# Design review: a nanobody against a plant phosducin domain-containing protein

The target is a phosducin domain-containing protein from Embryophyta, possibly a single domain of it.

Target sequence: MREATRVVRFGSVVPISGSDFVREVSQAPADVWVVVLLYKDGIQECGILLGCLEELARRYPATKFVKIISTDCIPNYPDRNLPTVLVYNNSAVKATYLGLHQFGLRKCTPEAVALALCQSDPVLT

Starting nanobody (numbered sequentially along the chain): DVQLQASGGGSVQAGGSLRLSCVASQNLSDNMILGWYRQVPGSQRERVALILRDVTNYAGSVEGRFTISRDNAKNSIYLQMNNLKPEDSAVYYCRAFTRFSYWGQGTQVTVSS

Here is the predicted structure of the unmutated complex.
Amino acid sequence: MREATRVVRFGSVVPISGSDFVREVSQAPADVWVVVLLYKDGIQECGILLGCLEELARRYPATKFVKIISTDCIPNYPDRNLPTVLVYNNSAVKATYLGLHQFGLRKCTPEAVALALCQSDPVLT
Amino acid sequence: DVQLQASGGGSVQAGGSLRLSCVASQNLSDNMILGWYRQVPGSQRERVALILRDVTNYAGSVEGRFTISRDNAKNSIYLQMNNLKPEDSAVYYCRAFTRFSYWGQGTQVTVSS
């Protein structure tokens, strides 16, 4: 019988800087999934996805959600790729999602984002 | 912990239908992602279908032919498989997960030409 204790570690999408990336994302503990949103203010699709990710962060507080301004993460990152989501675990990128359409053709909802993130791995905890 | 019991597999000719069932030992949380995966010998398990609340996600090879559903009153997850093809032959596993993954024991589906 597995112990039923739930670990509540996070709960919101935390803004980080480029200098924080290794510590906050790459060096996260091995049992923690990290969802990284690359974004810019003023891009409407980034705001739509961020709203979904804030809801998922509340629902799945053992998963770490961070956001970073795209050019703070990757110099000269093209705006046409935004929003970009990177999924990290064990110091490695497990998935990359370019553009809002990857999370739903008709409507981007928290549920649609959750299922897209969890296609191959148990990202949300 | 949650225990899952899969059933409904069997042998069927191509073009036929089967309905898989998976019963959970306790209530399935609305935040659990529920799904069906399949595996042929020598390969990794692959996603077939996921459901979270009323939203579904399908592998491209089964979209339009398979339907995942849940019945919370019966603590059950279903996979309706229509227009079956020989390449759908596999052991099918149900899964429920949040922090931990819980897997059913598997049920064999065999589709003959």
């Amino acid at each position: 019988m597995r112990e039923a204790t739930r670990v509540v570690r996070f709960g919101s999408v935390v803004p980080i800087s480029g200098s924080d990336f290794v510590r906050e994302v790459s060096q996260a503990p091995a049992d923690v999934w990290v969802v990284v949103l690359l974004y810019k203010d003023g891009i409407q699709e980034c705001g739509i996805l961020l709203g979904c990710l804030e809801e998922l962060a509340r629902r799945y507080p053992a998963t770490k959600f961070v956001k970073i301004i795209s050019t703070d993460c990757i110099p000269n990152y093209p705006d046409r790729n935004l929003p970009t989501v990177l999924v990290y675990n064990n110091s490695a990128v497990k998935a990359t999602y370019l553009g809002l359409h990857q999370f739903g053709l008709r409507k981007c909802t928290p549920e649609a984002v959750a299922l897209a993130l969890c296609q191959s791995d148990p990202v949300l905890t | 912990d949650v225990q899952l019991q899969a059933s409904g597999g069997g042998s069927v000719q191509a073009g036929g239908s089967l309905r898989l069932s998976c019963v959970a030992s306790q209530n399935l949380s609305d935040n659990m992602i529920l799904g069906w995966y399949r595996q042929v010998p020598g390969s990794q398990r692959e996603r077939v279908a996921l459901i979270l609340r009323d939203v579904t996600n399908y592998a491209g090879s089964v979209e339009g032919r398979f339907t995942i559903s849940r019945d919370n009153a019966k603590n059950s997850i279903y996979l309706q498989m229509n227009n079956l093809k020989p390449e759908d032959s596999a052991v099918y596993y149900c899964r429920a997960f949040t922090r931990f993954s819980y897997w059913g024991q598997g049920t064999q589906v065999t589709v003959s030409s």

All structures and changes in binding described here were predicted by computation, not measured.

## Round 1: V55N and R95W

Changing V55 in CDR2 to asparagine and R95 in CDR3 to tryptophan gave a large predicted loss against the starting design. V55 had rested on the target's E111 and L115, while R95 only grazed its P122. The variant could not be placed reliably on the target. A polar amide beside L115 or a bulky ring at position 95 could each have been responsible, and neither was kept.

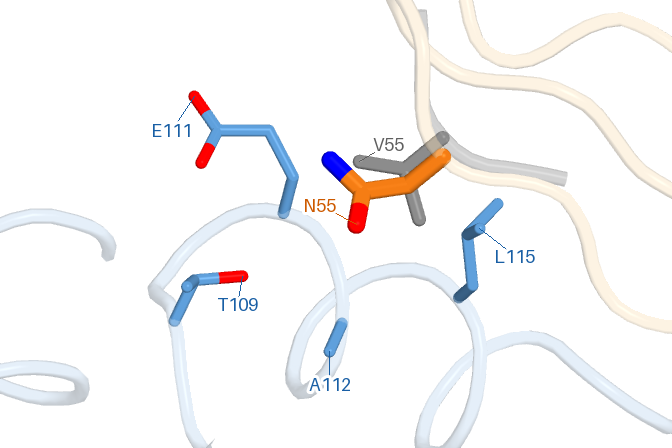
V55N near the target's T109, E111, A112 and L115, with the old side chain in gray, the new one in orange and target residues in blue. The close-ups each come from a single predicted structure, whose polar contacts are dashed; the description keeps to bonds found in a majority of the models.

## Round 2: L50D

L50D, in CDR2, was predicted to impair binding severely. The leucine had lain against L115 on a target helix, and with aspartate no dependable complex emerged. Burying a carboxylate against a hydrocarbon side chain costs it its water and offers no partner in return, which probably explains the result.

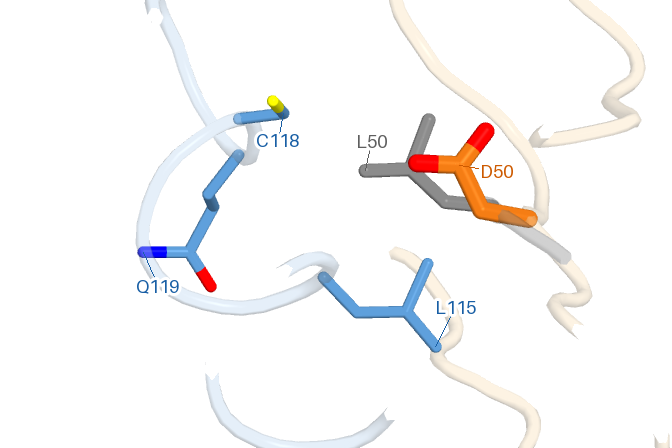
L50D beside the target's L115, C118 and Q119.

## Round 3: L52I and F100N

Pairing L52I in CDR2 with F100N in CDR3 made a much poorer predicted binder. L52 had contacted the target's E111 and L115, and F100 its R2. The variant's binding position was uncertain. Isoleucine branches closer to the backbone than leucine, and asparagine lacks the aromatic ring, but their effects could not be separated. The starting design remained the current lead.

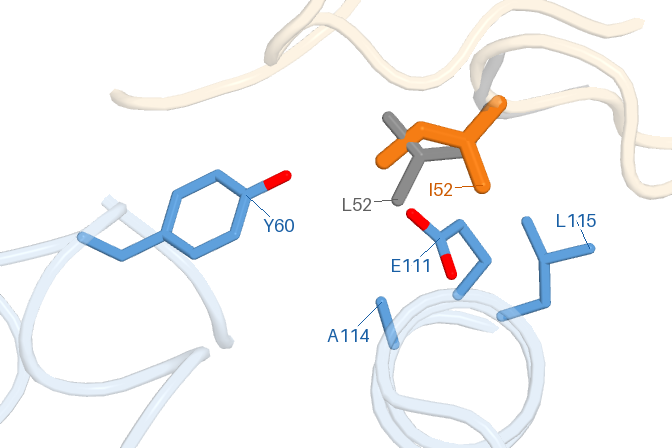
L52I among the target's Y60, E111, A114 and L115.

## Round 4: T98G

T98G, in CDR3, brought a predicted gain and was carried forward. Threonine had brushed the target's L124 and T125, and glycine only brushed T125. Elsewhere, the nanobody's N31 gained contact with the target's R59, while framework residue R47 lost a hydrogen bond to the target's Q119. Glycine's small size and backbone freedom may have let the loop settle more comfortably beside the target's C-terminal tail.

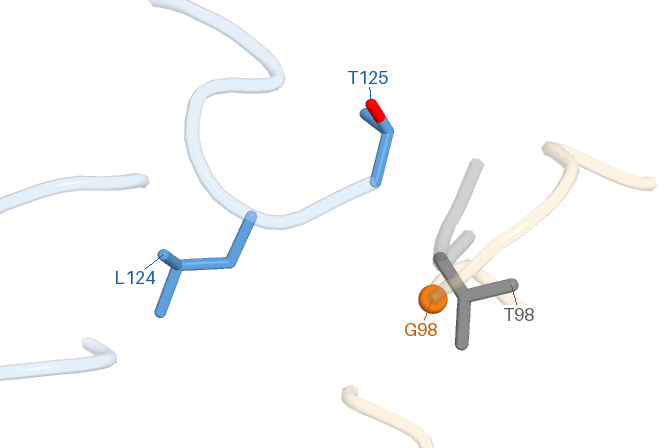
T98G next to the target's L124 and T125.

## Round 5: I33V

With I33V in CDR1, the design was expected to be a far weaker binder than the current lead. Isoleucine had reached the target's L115, C118 and L124, whereas the shorter valine missed L124. The nanobody's N31 also lost the target's R59. New hydrogen bonds from its Y37 and R47 to the target's Q119 did not compensate, suggesting that nonpolar reach mattered more here.

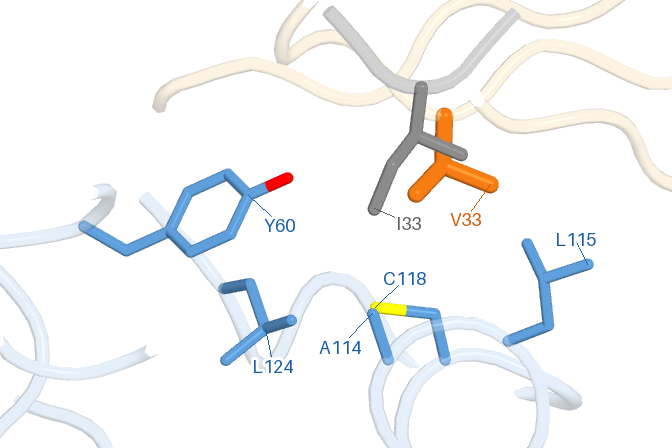
I33V among the target's Y60, A114, L115, C118 and L124.

## Round 6: M32A

M32A, also in CDR1, was predicted to improve binding and became the current lead. Neither methionine nor alanine kept a lasting contact with the target, and neighboring I33 actually lost its contacts with the target's L115 and C118. The contacts did not explain the gain, though an indirect effect on the shape of CDR1 was possible.

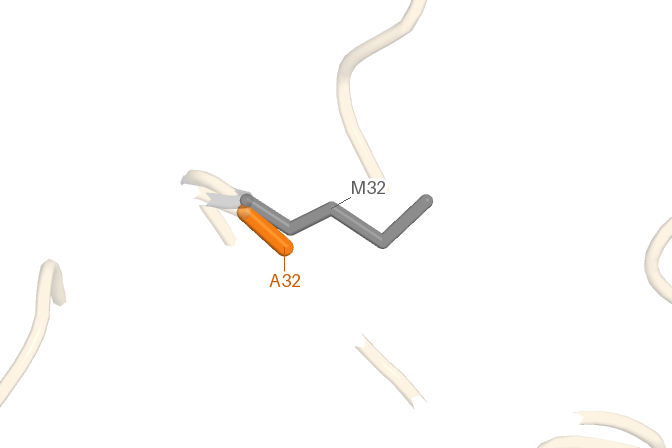
M32A, with no target residue close enough to be drawn.

## Round 7: F97W

Enlarging F97 in CDR3 to tryptophan caused a large predicted loss. Phenylalanine had sat against the target's C118 and P122, but tryptophan kept only C118, and the nanobody's L50 lost its own contact with that cysteine. The indole was probably too bulky for this nonpolar spot where a target helix gives way to a loop.

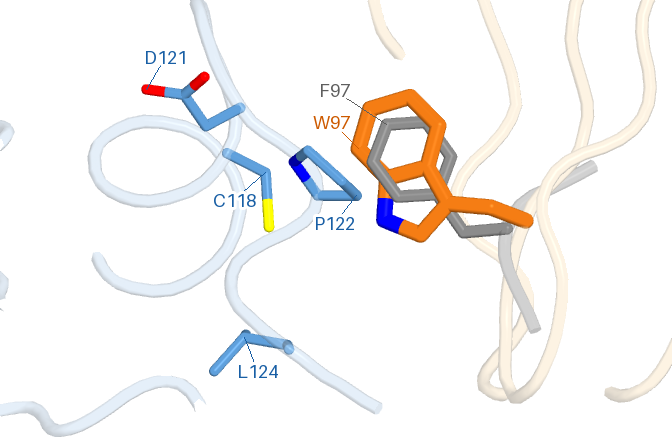
F97W near the target's C118, D121, P122 and L124.

## Round 8: L52F and S101W

L52F in CDR2, together with S101W in CDR3, produced a far poorer predicted binder. L52 had fitted against the target's E111 and L115, while S101 lay at the fringe of its P122. With both aromatic rings present, the model found no convincing arrangement of the partners. Crowding was plausible, but could not be assigned to either position.

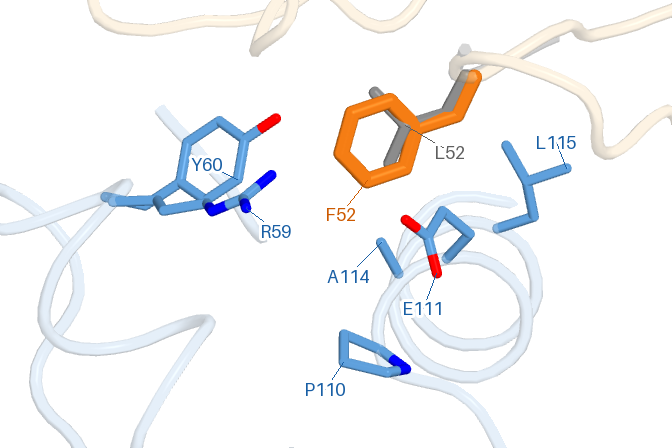
L52F among the target's R59, Y60, P110, E111, A114 and L115.

## Round 9: F97N

F97N was expected to be a weaker binder than the current lead. Asparagine kept the target's P122 but gave up C118, which the nanobody's L50 also lost. Its I33 regained C118, and its R47 exchanged a hydrogen bond to the backbone of the target's Q119 for one to the side chain. A short polar amide apparently could not cover the nonpolar surface that phenylalanine had spanned.

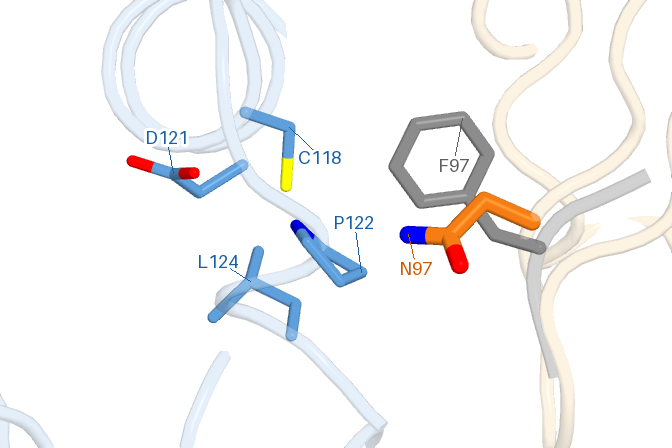
F97N near the target's C118, D121, P122 and L124.

## Round 10: R95L

On its own, R95L in CDR3 was predicted to impair binding sharply. Arginine had only skimmed the target's P122, leucine made no persistent contact, and the nanobody's L50 came away from the target's L115. So light a direct contact hardly explained the loss. R95 may instead have supported the shape of the binding face, which would also fit round 1.

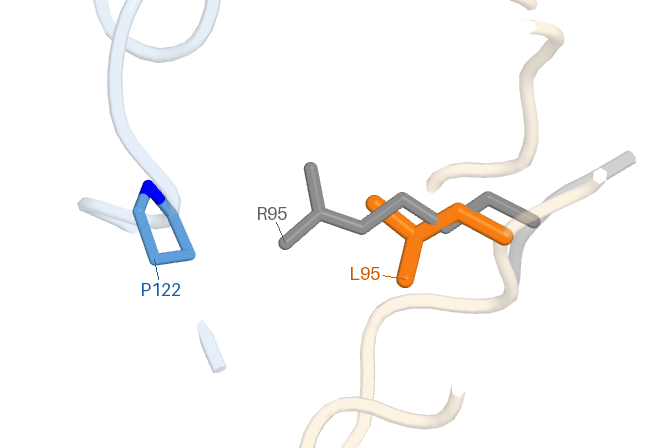
R95L beside the target's P122.

## Round 11: L52K

L52K, in CDR2, led to a large predicted loss. Leucine had contacted the target's E111 and L115, and the lysine variant had no trustworthy placement. Although E111 offered an opposite charge, the site seemed to need leucine's compact nonpolar shape more than another potential ion pair.

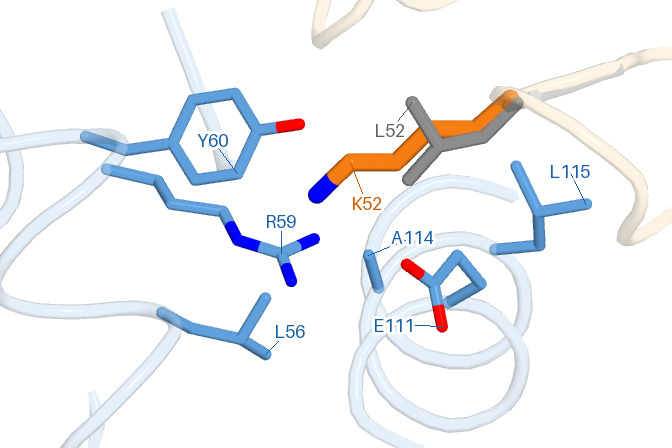
L52K, with the variant laid onto the earlier design's pose, among the target's L56, R59, Y60, E111, A114 and L115.

## Round 12: L50D and N57Q

Combining L50D with N57Q in CDR2 gave a much poorer predicted binder. Glutamine lay on the target's L115 as asparagine had, but aspartate only grazed L115 where leucine had covered both it and C118. The nanobody's I33 traded the target's L124 for C118, and its R47 lost the hydrogen bond to the Q119 backbone. Given round 2, L50D was the likely cause, leaving the effect of N57Q unknown.

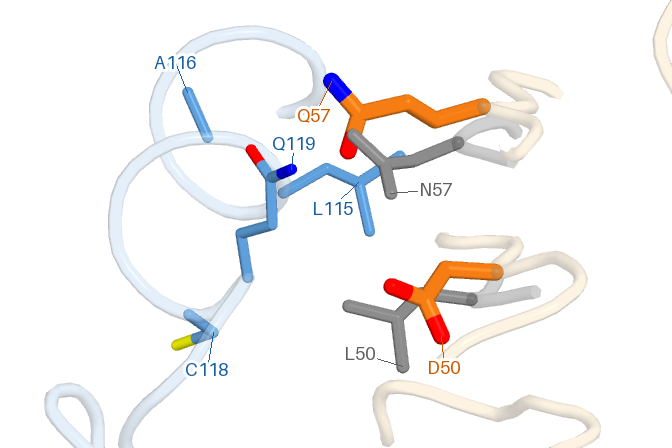
N57Q and L50D near the target's L115, A116, C118 and Q119.

## Round 13: R99L and F100G

R99L and F100G, both in CDR3, together yielded a predicted gain and were carried forward. In the current lead, R99 had only a glancing contact with the target's T125, and F100 had no steady partner. Neither replacement held a contact, but nearby G98 formed a backbone-to-backbone hydrogen bond with the target's L124. The pair may have let CDR3 align with the target's tail, though neither change could be credited alone.

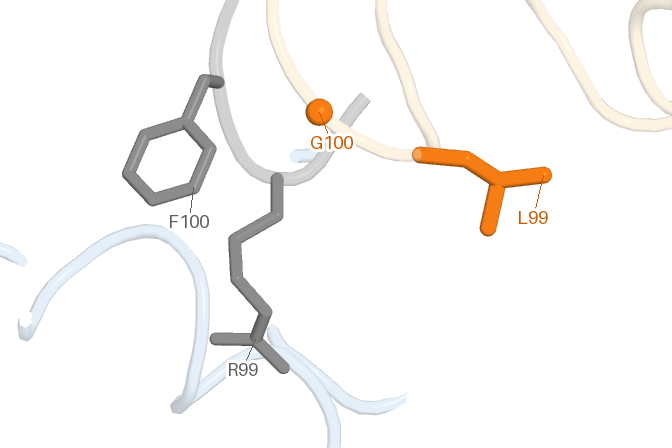
R99L and F100G, with the old binder laid onto the new pose and no target residue close enough to be drawn.

## Round 14: R53M and G98T

R53M in CDR2, with the reversion G98T in CDR3, was predicted to impair binding. Methionine still touched the target's E111 and removed a like charge near its R59, but could not keep arginine's salt bridge to E111. T98 lost the backbone hydrogen bond to the target's L124 and merely brushed T125.

The nanobody's N31 and I33 also lost the target's R59 and Y60, respectively, although I33 gained C118 and the hydrogen bonds to Q119 rearranged. Either change could have contributed, and both were dropped.

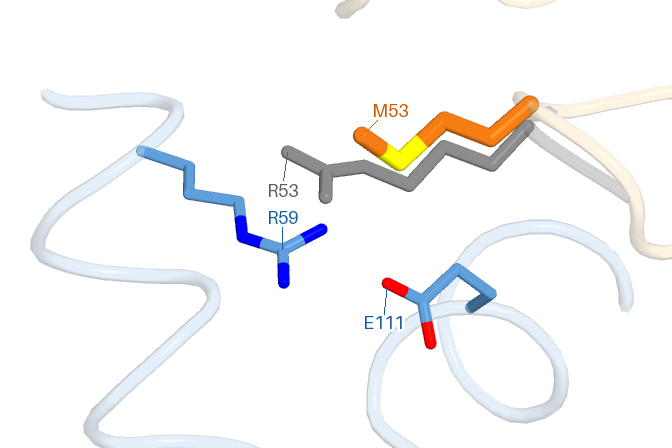
R53M beside the target's R59 and E111.

## Round 15: N57W

N57W, in CDR2, was expected to be a much weaker binder. Tryptophan retained asparagine's contact with the target's L115 and added packing and a hydrogen bond with Q119, while the nanobody's R47 picked up the target's S120. These added contacts did not explain the loss, and showed that a busier interface need not be predicted to bind better.

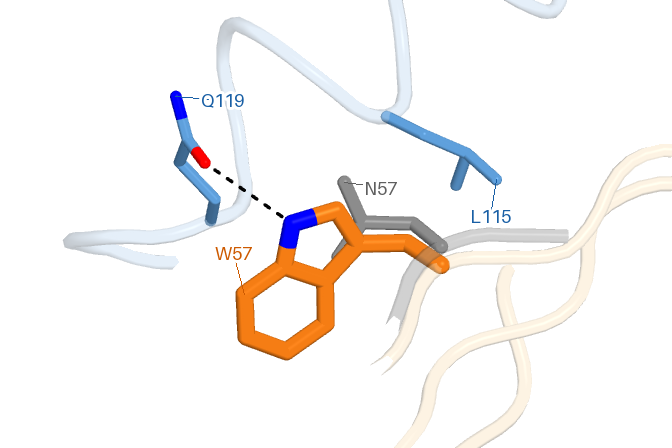
N57W next to the target's L115 and Q119.

## Round 16: F97M

F97M left predicted binding about unchanged, so the current lead kept phenylalanine. Methionine spanned the target's C118 and P122 just as the ring had. The nanobody's I33 replaced its L50 against C118, and its Y37 bonded to the backbone of C118 and Q119 while R47 lost its bond to the Q119 backbone. With rounds 7 and 9, this suggested that position 97 needed a nonpolar side chain of suitable size, aromatic or not.

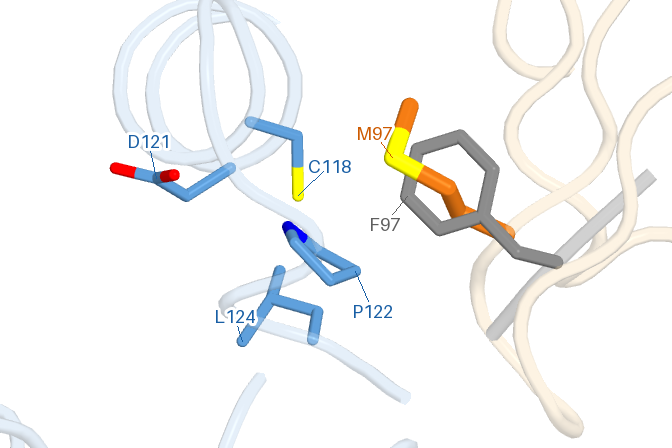
F97M near the target's C118, D121, P122 and L124.

## Round 17: R53W

R53W, in CDR2, was a poorer predicted binder than the current lead. Tryptophan still leaned on the target's E111 but lost the salt bridge, and no contacts changed elsewhere. As round 14 had hinted, pairing with E111 appeared to be worth more than relieving the repulsion from the target's R59.

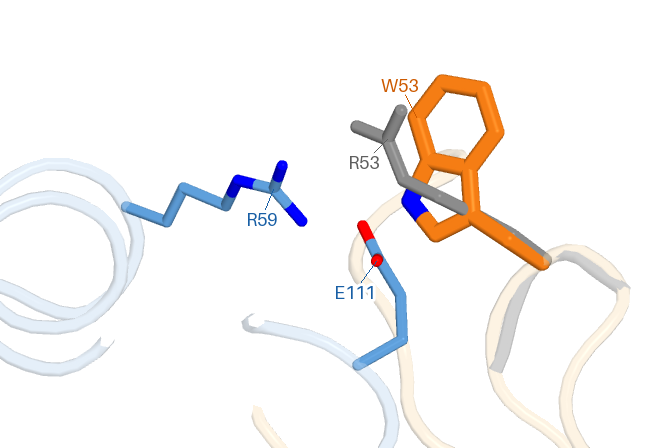
R53W beside the target's R59 and E111.

## Round 18: L52M

L52M, in CDR2, resulted in a predicted loss and was not kept. Methionine preserved the contacts with the target's E111 and L115 and reached Y60, but the nanobody's I33 lost Y60. The longer, more flexible chain may have displaced I33, again suggesting that leucine's shape suited this site.

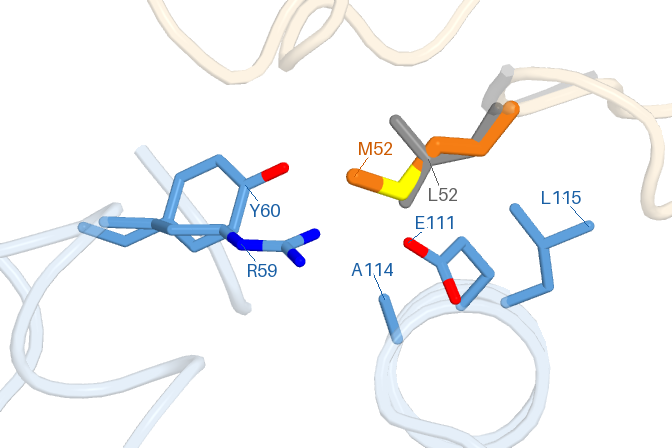
L52M among the target's R59, Y60, E111, A114 and L115.

## The final design

The best design came from round 13 and carried M32A, T98G, R99L and F100G. It was a far better predicted binder than the starting nanobody, with a confidently modelled interface.

Final sequence: DVQLQASGGGSVQAGGSLRLSCVASQNLSDNAILGWYRQVPGSQRERVALILRDVTNYAGSVEGRFTISRDNAKNSIYLQMNNLKPEDSAVYYCRAFGLGSYWGQGTQVTVSS

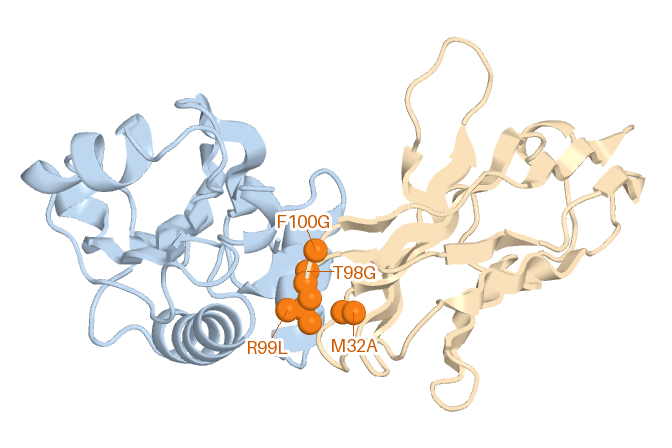
The whole final complex, with the target in pale blue, the nanobody in pale orange and the side chains that differ from the start as orange spheres.

## What this target wants from a binder

The predictions favored close nonpolar coverage of the target's helical surface at E111, L115 and C118. The nanobody's L50, L52, V55 and N57 gathered around L115, with leucine preferred over the alternatives tried at 50 and 52. Position 97 needed phenylalanine or methionine to span the target's C118 and P122. At 33, isoleucine was favored over valine and ended up against the target's Y60 and L124.

Polar contacts bordered this core. Arginine was favored at nanobody position 53 for its salt bridge to the target's E111, and at 95 despite little direct contact. The nanobody's N31 and R47 made hydrogen bonds with the target's Y60 and Q119, though neither was varied.

The predicted gains all came from smaller side chains at positions with little or no contact: alanine at 32, glycine at 98, and leucine and glycine together at 99 and 100. These left G98 bonded to the backbone of the target's L124. The predictions argued against aspartate at 50, lysine at 52, asparagine at 97, and tryptophan at 53, 57 or 97.